Mutating a minibinder against a YlbF family regulator

The target was a YlbF family regulator: MDAIEMFKRAAVALQTDERYLALDAARRANDENQELQDMIGEFNLARMDLNNEISKEERDEARVAELNTKVNTLYSQIMASEGMVAYNEAKTRAEAMISHIDAIINTAMNGGDPMLVEEPQGGCSGSCSTCGGCG

The starting binder was: SSEEAALFFIQLSFPMYLEAKKEGGFDEENFDEYFERLAEIVLKKFPDVDREELRKAFRQYVDFMNRYA

Folding the sequences together gives this model.
Amino acid sequence: MDAIEMFKRAAVALQTDERYLALDAARRANDENQELQDMIGEFNLARMDLNNEISKEERDEARVAELNTKVNTLYSQIMASEGMVAYNEAKTRAEAMISHIDAIINTAMNGGDPMLVEEPQGGCSGSCSTCGGCG
Amino acid sequence: SSEEAALFFIQLSFPMYLEAKKEGGFDEENFDEYFERLAEIVLKKFPDVDREELRKAFRQYVDFMNRYA
């Protein structure tokens, strides 16, 4: 069996994996959530107004500050919403799966046993003084 | 405070996003360059902020802006 063909078949399994499906479902739920989409629309309008004001040769600094506050506040509210929290949590789980697959491939290429590879867990955190083997 | 750090982060992220957009968007190399610039500024004012959490937040910001903006 060719290695490339086997990887293609494994990639098809990703499309039915619960982590992929959760990410896809969270994305669709957000796209169908009118309250969230209205808030994103307000963010985009404020962002466009801010960009226009910043681009002027003689910009109104008070208006820039007001629009910047509005954009930041809207972004904070959007990212704190249930839908965006769920989406970002699902994205994190999907990315952890990809990191695990990367570790499997790297272990195999270095002569190790890919069947024994466990999911990489934050081994290189901010206080990692023994992180010589982080790979 | 953590709320102040979050607002400061968002305030800095927008002009960096605009700058990257003018250069053709983000890739793996320029993302790191922009993140290093952002982290240097943020961590000077808020040294207790976790750098890796800051990196995750910046990726979420870029993903959000690419998807919705």

All structures and binding outcomes here are computational predictions, and none has been measured.

The first step, Tyr61 to Trp with Arg67 to Val in the binder's third helix, was predicted to be binding-neutral. Trp61 still lay against target Tyr75 and added a backbone hydrogen bond to it. Val67 gave up a salt bridge to target Asp31 but removed a positive charge beside target Arg27, so gains and losses may have cancelled as the pose shifted. Neither mutation was kept.

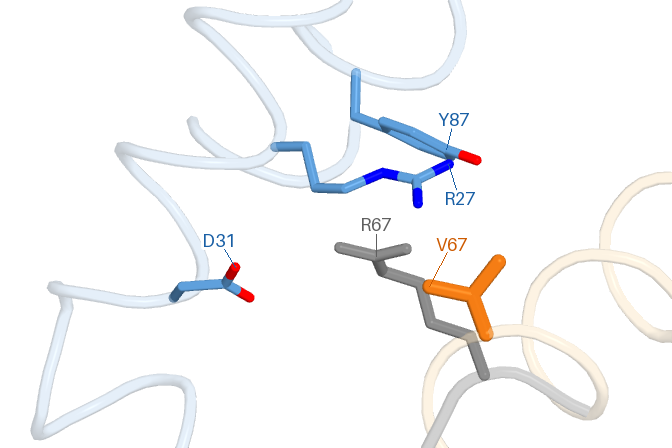
Arg67 to Val, with the old side chain gray, the new one orange, and target Arg27, Asp31 and Tyr87 blue. Each close-up shows one of several predicted models, with close polar atoms joined by dashes; some don't hold up in repeat predictions, and the text doesn't count them.

Ala69 to Glu, at the binder's C-terminus, was likely neutral for binding and was set aside. Like alanine, glutamate only grazed target Asn44 and Arg47, forming no salt bridge.

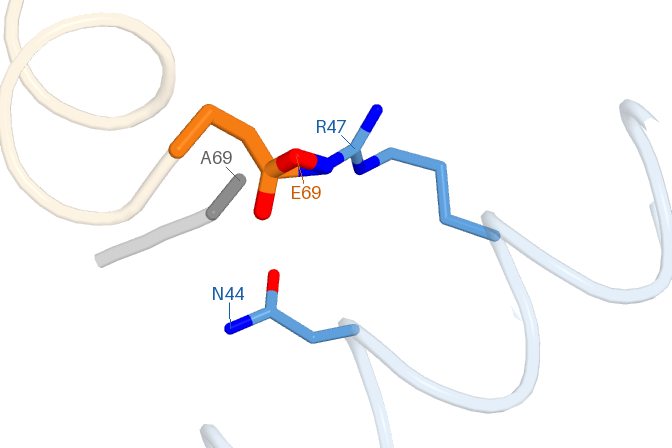
Ala69 to Glu beside target Asn44 and Arg47.

Modelling suggested that Gln60 to His with Tyr68 to Lys, both in the third helix, greatly loosened binding, and they were dropped. Gln60 had rested on target Asn88, while Tyr68 had covered target Ile40 and hydrogen-bonded to target Asp31. Losing that ring was a plausible cause, but the variant could not be placed reliably.

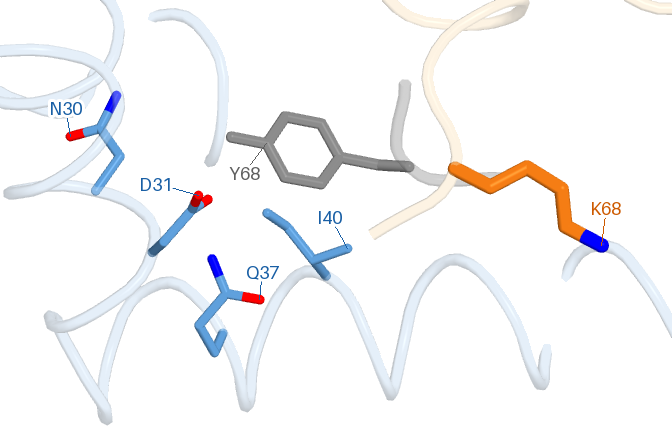
Tyr68 to Lys, overlaid on the earlier pose, with target Asp31 and Ile40.

With Phe14 to Ala, Asp63 to Gln and Phe64 to Val introduced, predicted affinity fell far below the starting design's, and no dependable pose emerged. Phe14, in the first helix, had touched target Arg47 and Leu50, and Asp63 had hydrogen-bonded to target Tyr87. Phe64 had sat among target Ile40, Phe43, Tyr75 and Ile78, a hydrophobic patch that valine was probably too small to cover, though any of the mutations could have contributed.

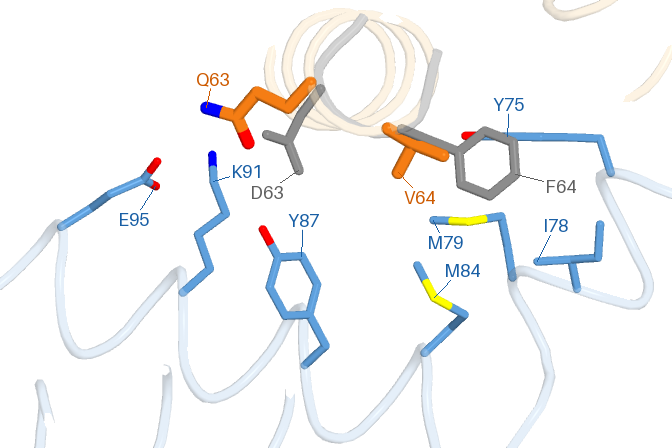
Phe64 to Val and Asp63 to Gln, overlaid on the earlier pose, with target Tyr75, Ile78 and Tyr87.

Following Ile10 to Tyr and Tyr61 to Ser, the modelled complex showed essentially unchanged binding, so the starting design stayed. In the first helix, Tyr10 kept isoleucine's contact with target Tyr75 but not Asn72, while the small Ser61 hardly reached Tyr75. Binder Phe14 moved from target Arg47 onto Phe43, Val71 and Tyr75, perhaps compensating.

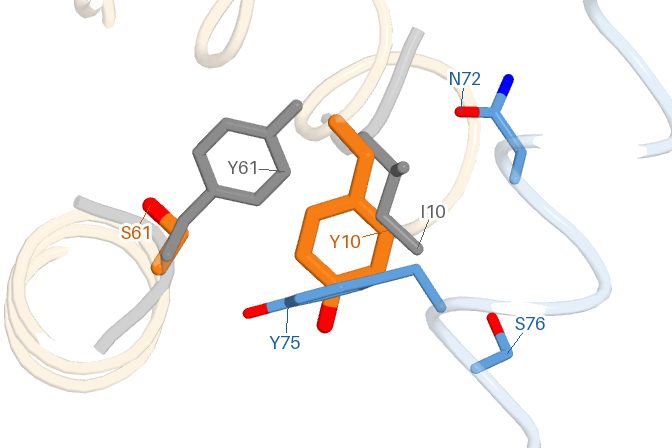
Ile10 to Tyr and Tyr61 to Ser near target Asn72, Tyr75 and Ser76.

For this binder, combining Phe14 to Gln, Phe64 to Lys and Ala69 to Thr was predicted to hinder binding severely, and the set was discarded. Ala69 had made little contact, whereas both phenylalanines had pressed against the target. Burying a charged lysine in the hydrophobic patch was probably costly, but no trustworthy pose was available to confirm it.

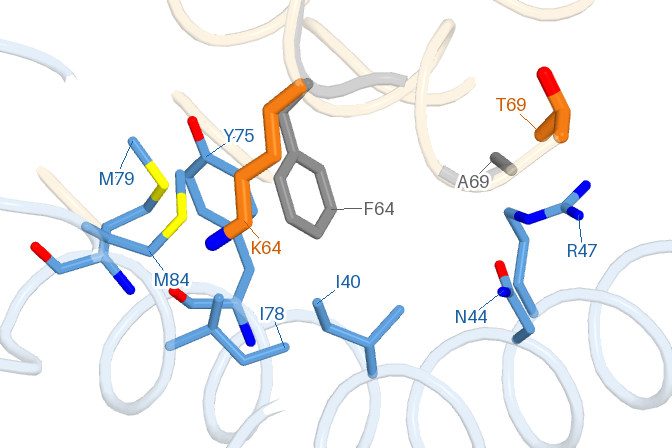
Phe64 to Lys and Ala69 to Thr, overlaid on the earlier pose, with target Ile40, Asn44, Tyr75 and Ile78.

Tyr61 to Trp alone was likely neutral relative to the best design so far, and was not kept. The larger ring stayed on target Tyr75 and reached target Phe43, and the backbone hydrogen bond to Tyr75 reappeared. Extra contacts did not translate into a predicted gain.

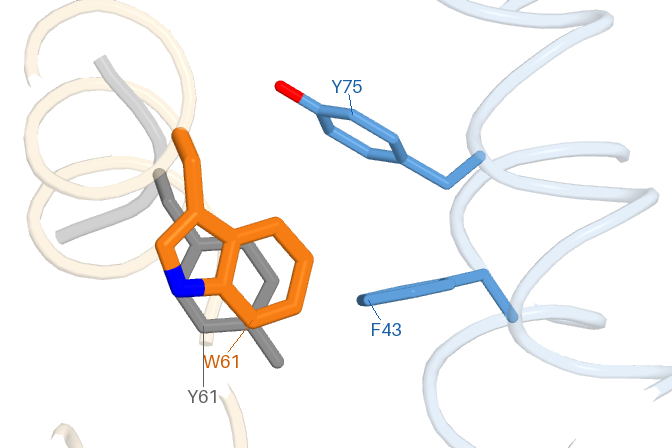
Tyr61 to Trp beside target Phe43 and Tyr75.

The modelled complex suggested that Leu18 to Glu with Phe64 to Val loosened binding, so both were dropped. Leu18, in the first helix, had only brushed target Asn51, whereas Glu18 formed a salt bridge with target Arg47. Val64 touched target Met79 and Met84 but lost the ring's packing against Ile40, Phe43, Tyr75 and Ile78, which probably outweighed the new charge pair.

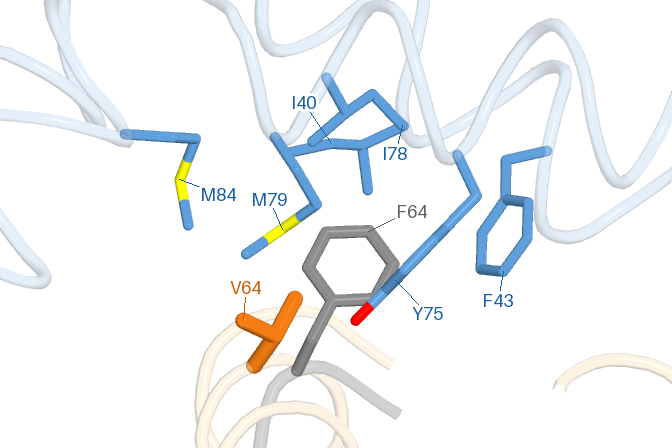
Phe64 to Val among target Ile40, Phe43, Tyr75, Ile78, Met79 and Met84.

With Leu18 to Asp and Arg59 to Lys introduced, predicted affinity rose, and this became the best design so far. Asp18 formed a salt bridge with target Arg47. In the third helix, Lys59 paired with target Glu95, where arginine had found no steady partner. The pose shifted, and binder Asp63 also paired with target Lys91. Complementary charges probably explained the gain, though neither mutation was tested alone.

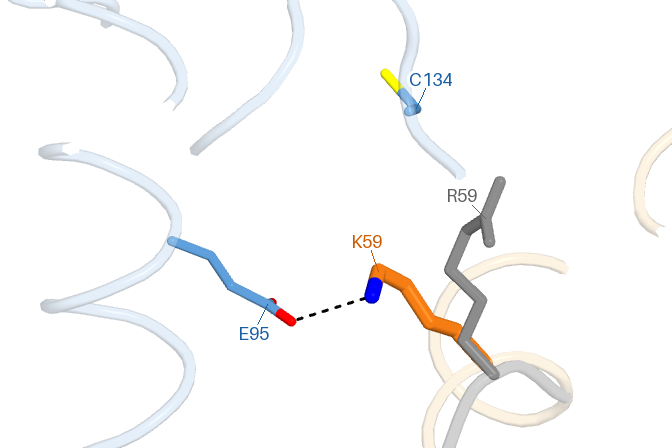
Arg59 to Lys near target Glu95 and Cys134.

Following Glu3 to Gln, early in the first helix, computed binding was about the same, and the mutation was left behind. Neither side chain made lasting contact with the target.

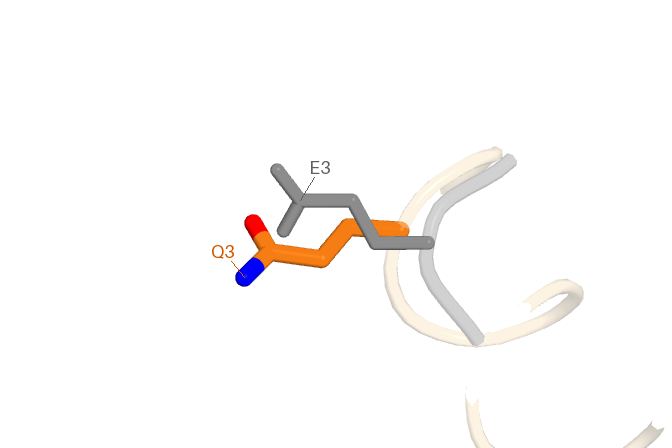
Glu3 to Gln, with no target residue close enough to draw.

Tyr61 to Phe was predicted to help binding and was carried forward. Both rings lay against target Tyr75, so the contacts did not explain the gain. Possibly the site suited a ring of this size without a polar hydroxyl.

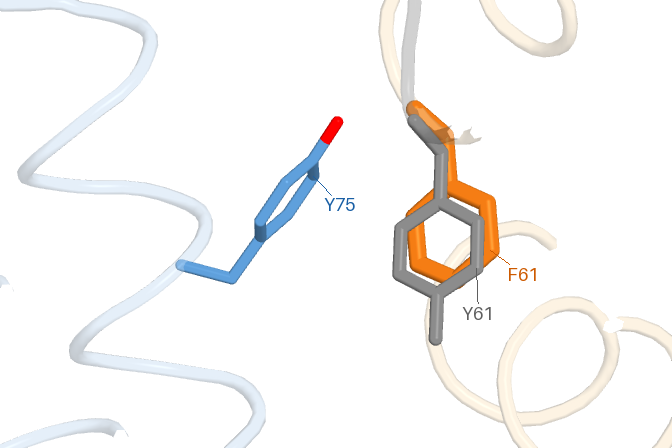
Tyr61 to Phe beside target Tyr75.

Ile10 to Phe with Tyr68 to Arg was likely very detrimental relative to the best design so far, and was discarded without yielding a reliable pose. Ile10 had rested on target Asn72 and Tyr75, but an aromatic replacement had been tolerated there earlier. Suspicion therefore fell on position 68, where a flexible, positive side chain again replaced the ring covering target Ile40.

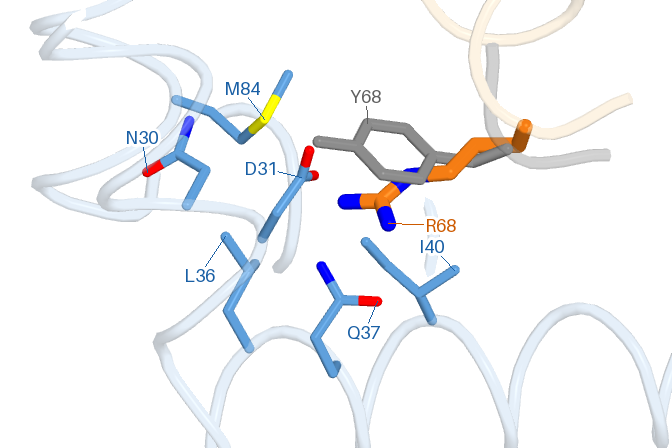
Tyr68 to Arg, overlaid on the earlier pose, with target Asp31, Ile40 and Met84.

The modelled complex suggested that Ala6 to Gly, Gln11 to Leu and Phe14 to Gly together tightened binding, and all were kept. Gly14 surrendered packing against target Phe43, Arg47, Val71 and Tyr75, while Gly6 merely skimmed target Asn72. However, Leu11 settled on target Asn68, where glutamine had only grazed Asn72. Binder Leu7 gained target Thr69 and a backbone hydrogen bond to Asn68, and binder Ile10 reached target Val71. Removing bulk may have let the first helix reseat. The shifted pose cost binder Asp63 its bonds to target Tyr87 and Lys91, and binder Tyr68 its bond to target Asp31.

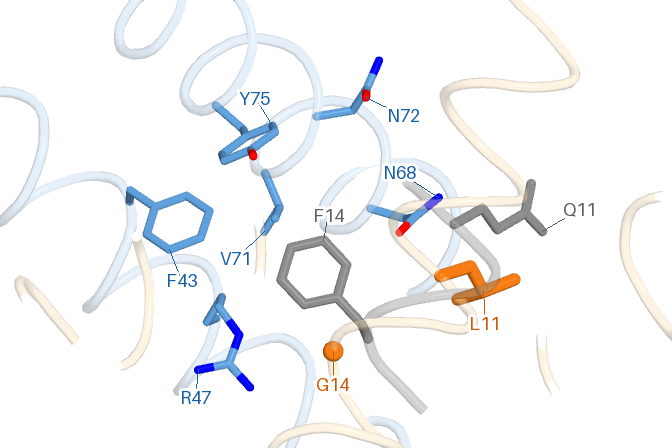
Phe14 to Gly and Gln11 to Leu near target Phe43, Arg47, Asn68 and Asn72.

With Phe61 to Met introduced, predicted affinity fell sharply, so phenylalanine stayed. Methionine still touched target Tyr75, but the pose moved, and binder Leu7 and Ile10 lost their newly gained contacts. In this version of the binder, the rigid ring may have supported the seating of the first helix.

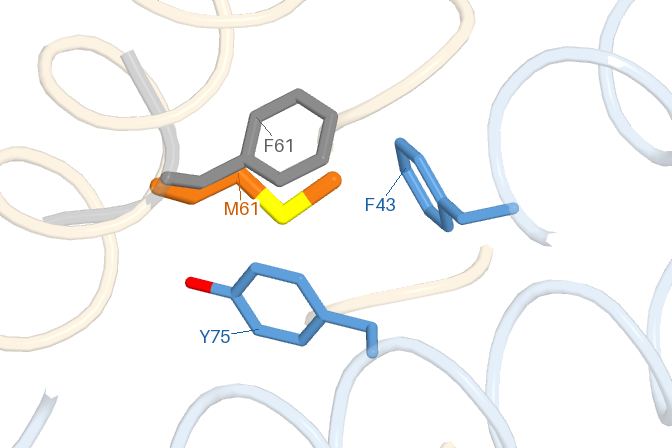
Phe61 to Met beside target Phe43 and Tyr75.

Following Glu28 to Pro, Lys59 to Ala and Gln60 to His, the modelled complex showed impaired binding, and none was retained. His60 preserved glutamine's contacts with target Met79 and Asn88, but Ala59 lost the salt bridge to target Glu95. Pro28 newly touched target Ser129, yet proline could have strained the binder's second helix. Either that strain or the lost charge pair might have been responsible.

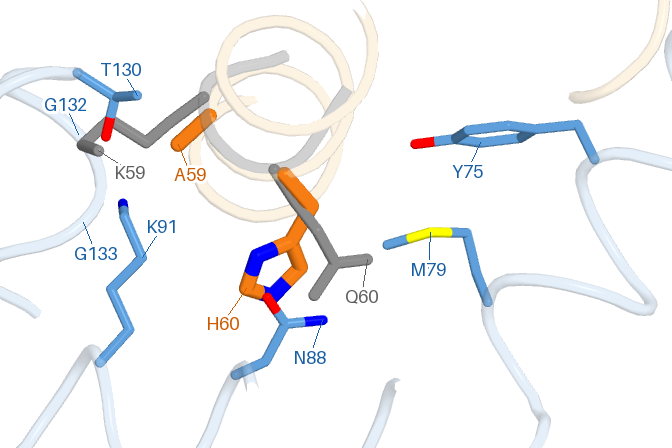
Gln60 to His and Lys59 to Ala near target Met79, Asn88, Thr130 and Gly133.

For this binder, Leu7 to His, Glu28 to Gln and Asp63 to Tyr were together predicted to hinder binding, and were dropped. Tyr63 replaced a repulsion from target Glu95 with a hydrogen bond and reached target Thr130, Cys131 and Gly132, while Gln28 scarcely met the target. His7 gained a hydrogen bond to target Asn72 but lost the backbone bond to Asn68. Disturbing the first helix may have outweighed the gains, though the contacts left the cause unclear.

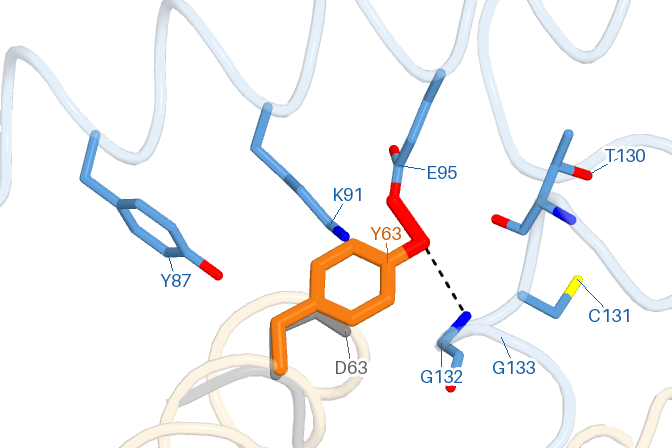
Asp63 to Tyr near target Lys91, Glu95, Thr130 and Cys131.

The best design overall, predicted to bind far better than the start, carried Ala6 to Gly, Gln11 to Leu, Phe14 to Gly, Leu18 to Asp, Arg59 to Lys and Tyr61 to Phe.

Its sequence was: SSEEAGLFFILLSGPMYDEAKKEGGFDEENFDEYFERLAEIVLKKFPDVDREELRKAFKQFVDFMNRYA

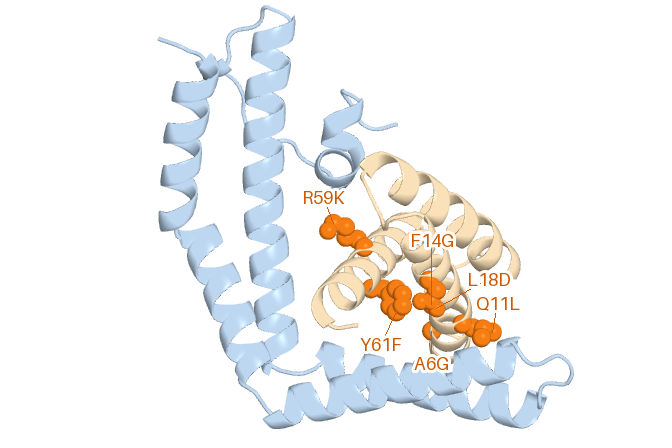
The final complex, with the target pale blue, the binder pale orange and side chains that differ from the start as orange spheres.

For this target, the predictions favored an aromatic core on the binder's third helix: Phe61 against target Tyr75, Phe64 in the hydrophobic patch around target Phe43 and Ile78, and Tyr68 over target Ile40 and Met84. Binder Met65, never varied, lay alongside on target Phe43 and Arg47. On the first helix, they favored aliphatic Leu7, Ile10 and Leu11 along the target's Asn68 to Tyr75 stretch, in combination with glycines at positions 6 and 14. Around this core they favored complementary charges, with Asp18 facing target Arg47 and Lys59 facing target Glu95.

The predictions argued against methionine at binder position 61, small or charged residues at 64, and positive residues at 68, although changes at the latter two were only tried alongside other mutations. They also gave little reason to chase extra contacts for their own sake, favoring instead designs that preserved the aromatic core and matched the charges around it.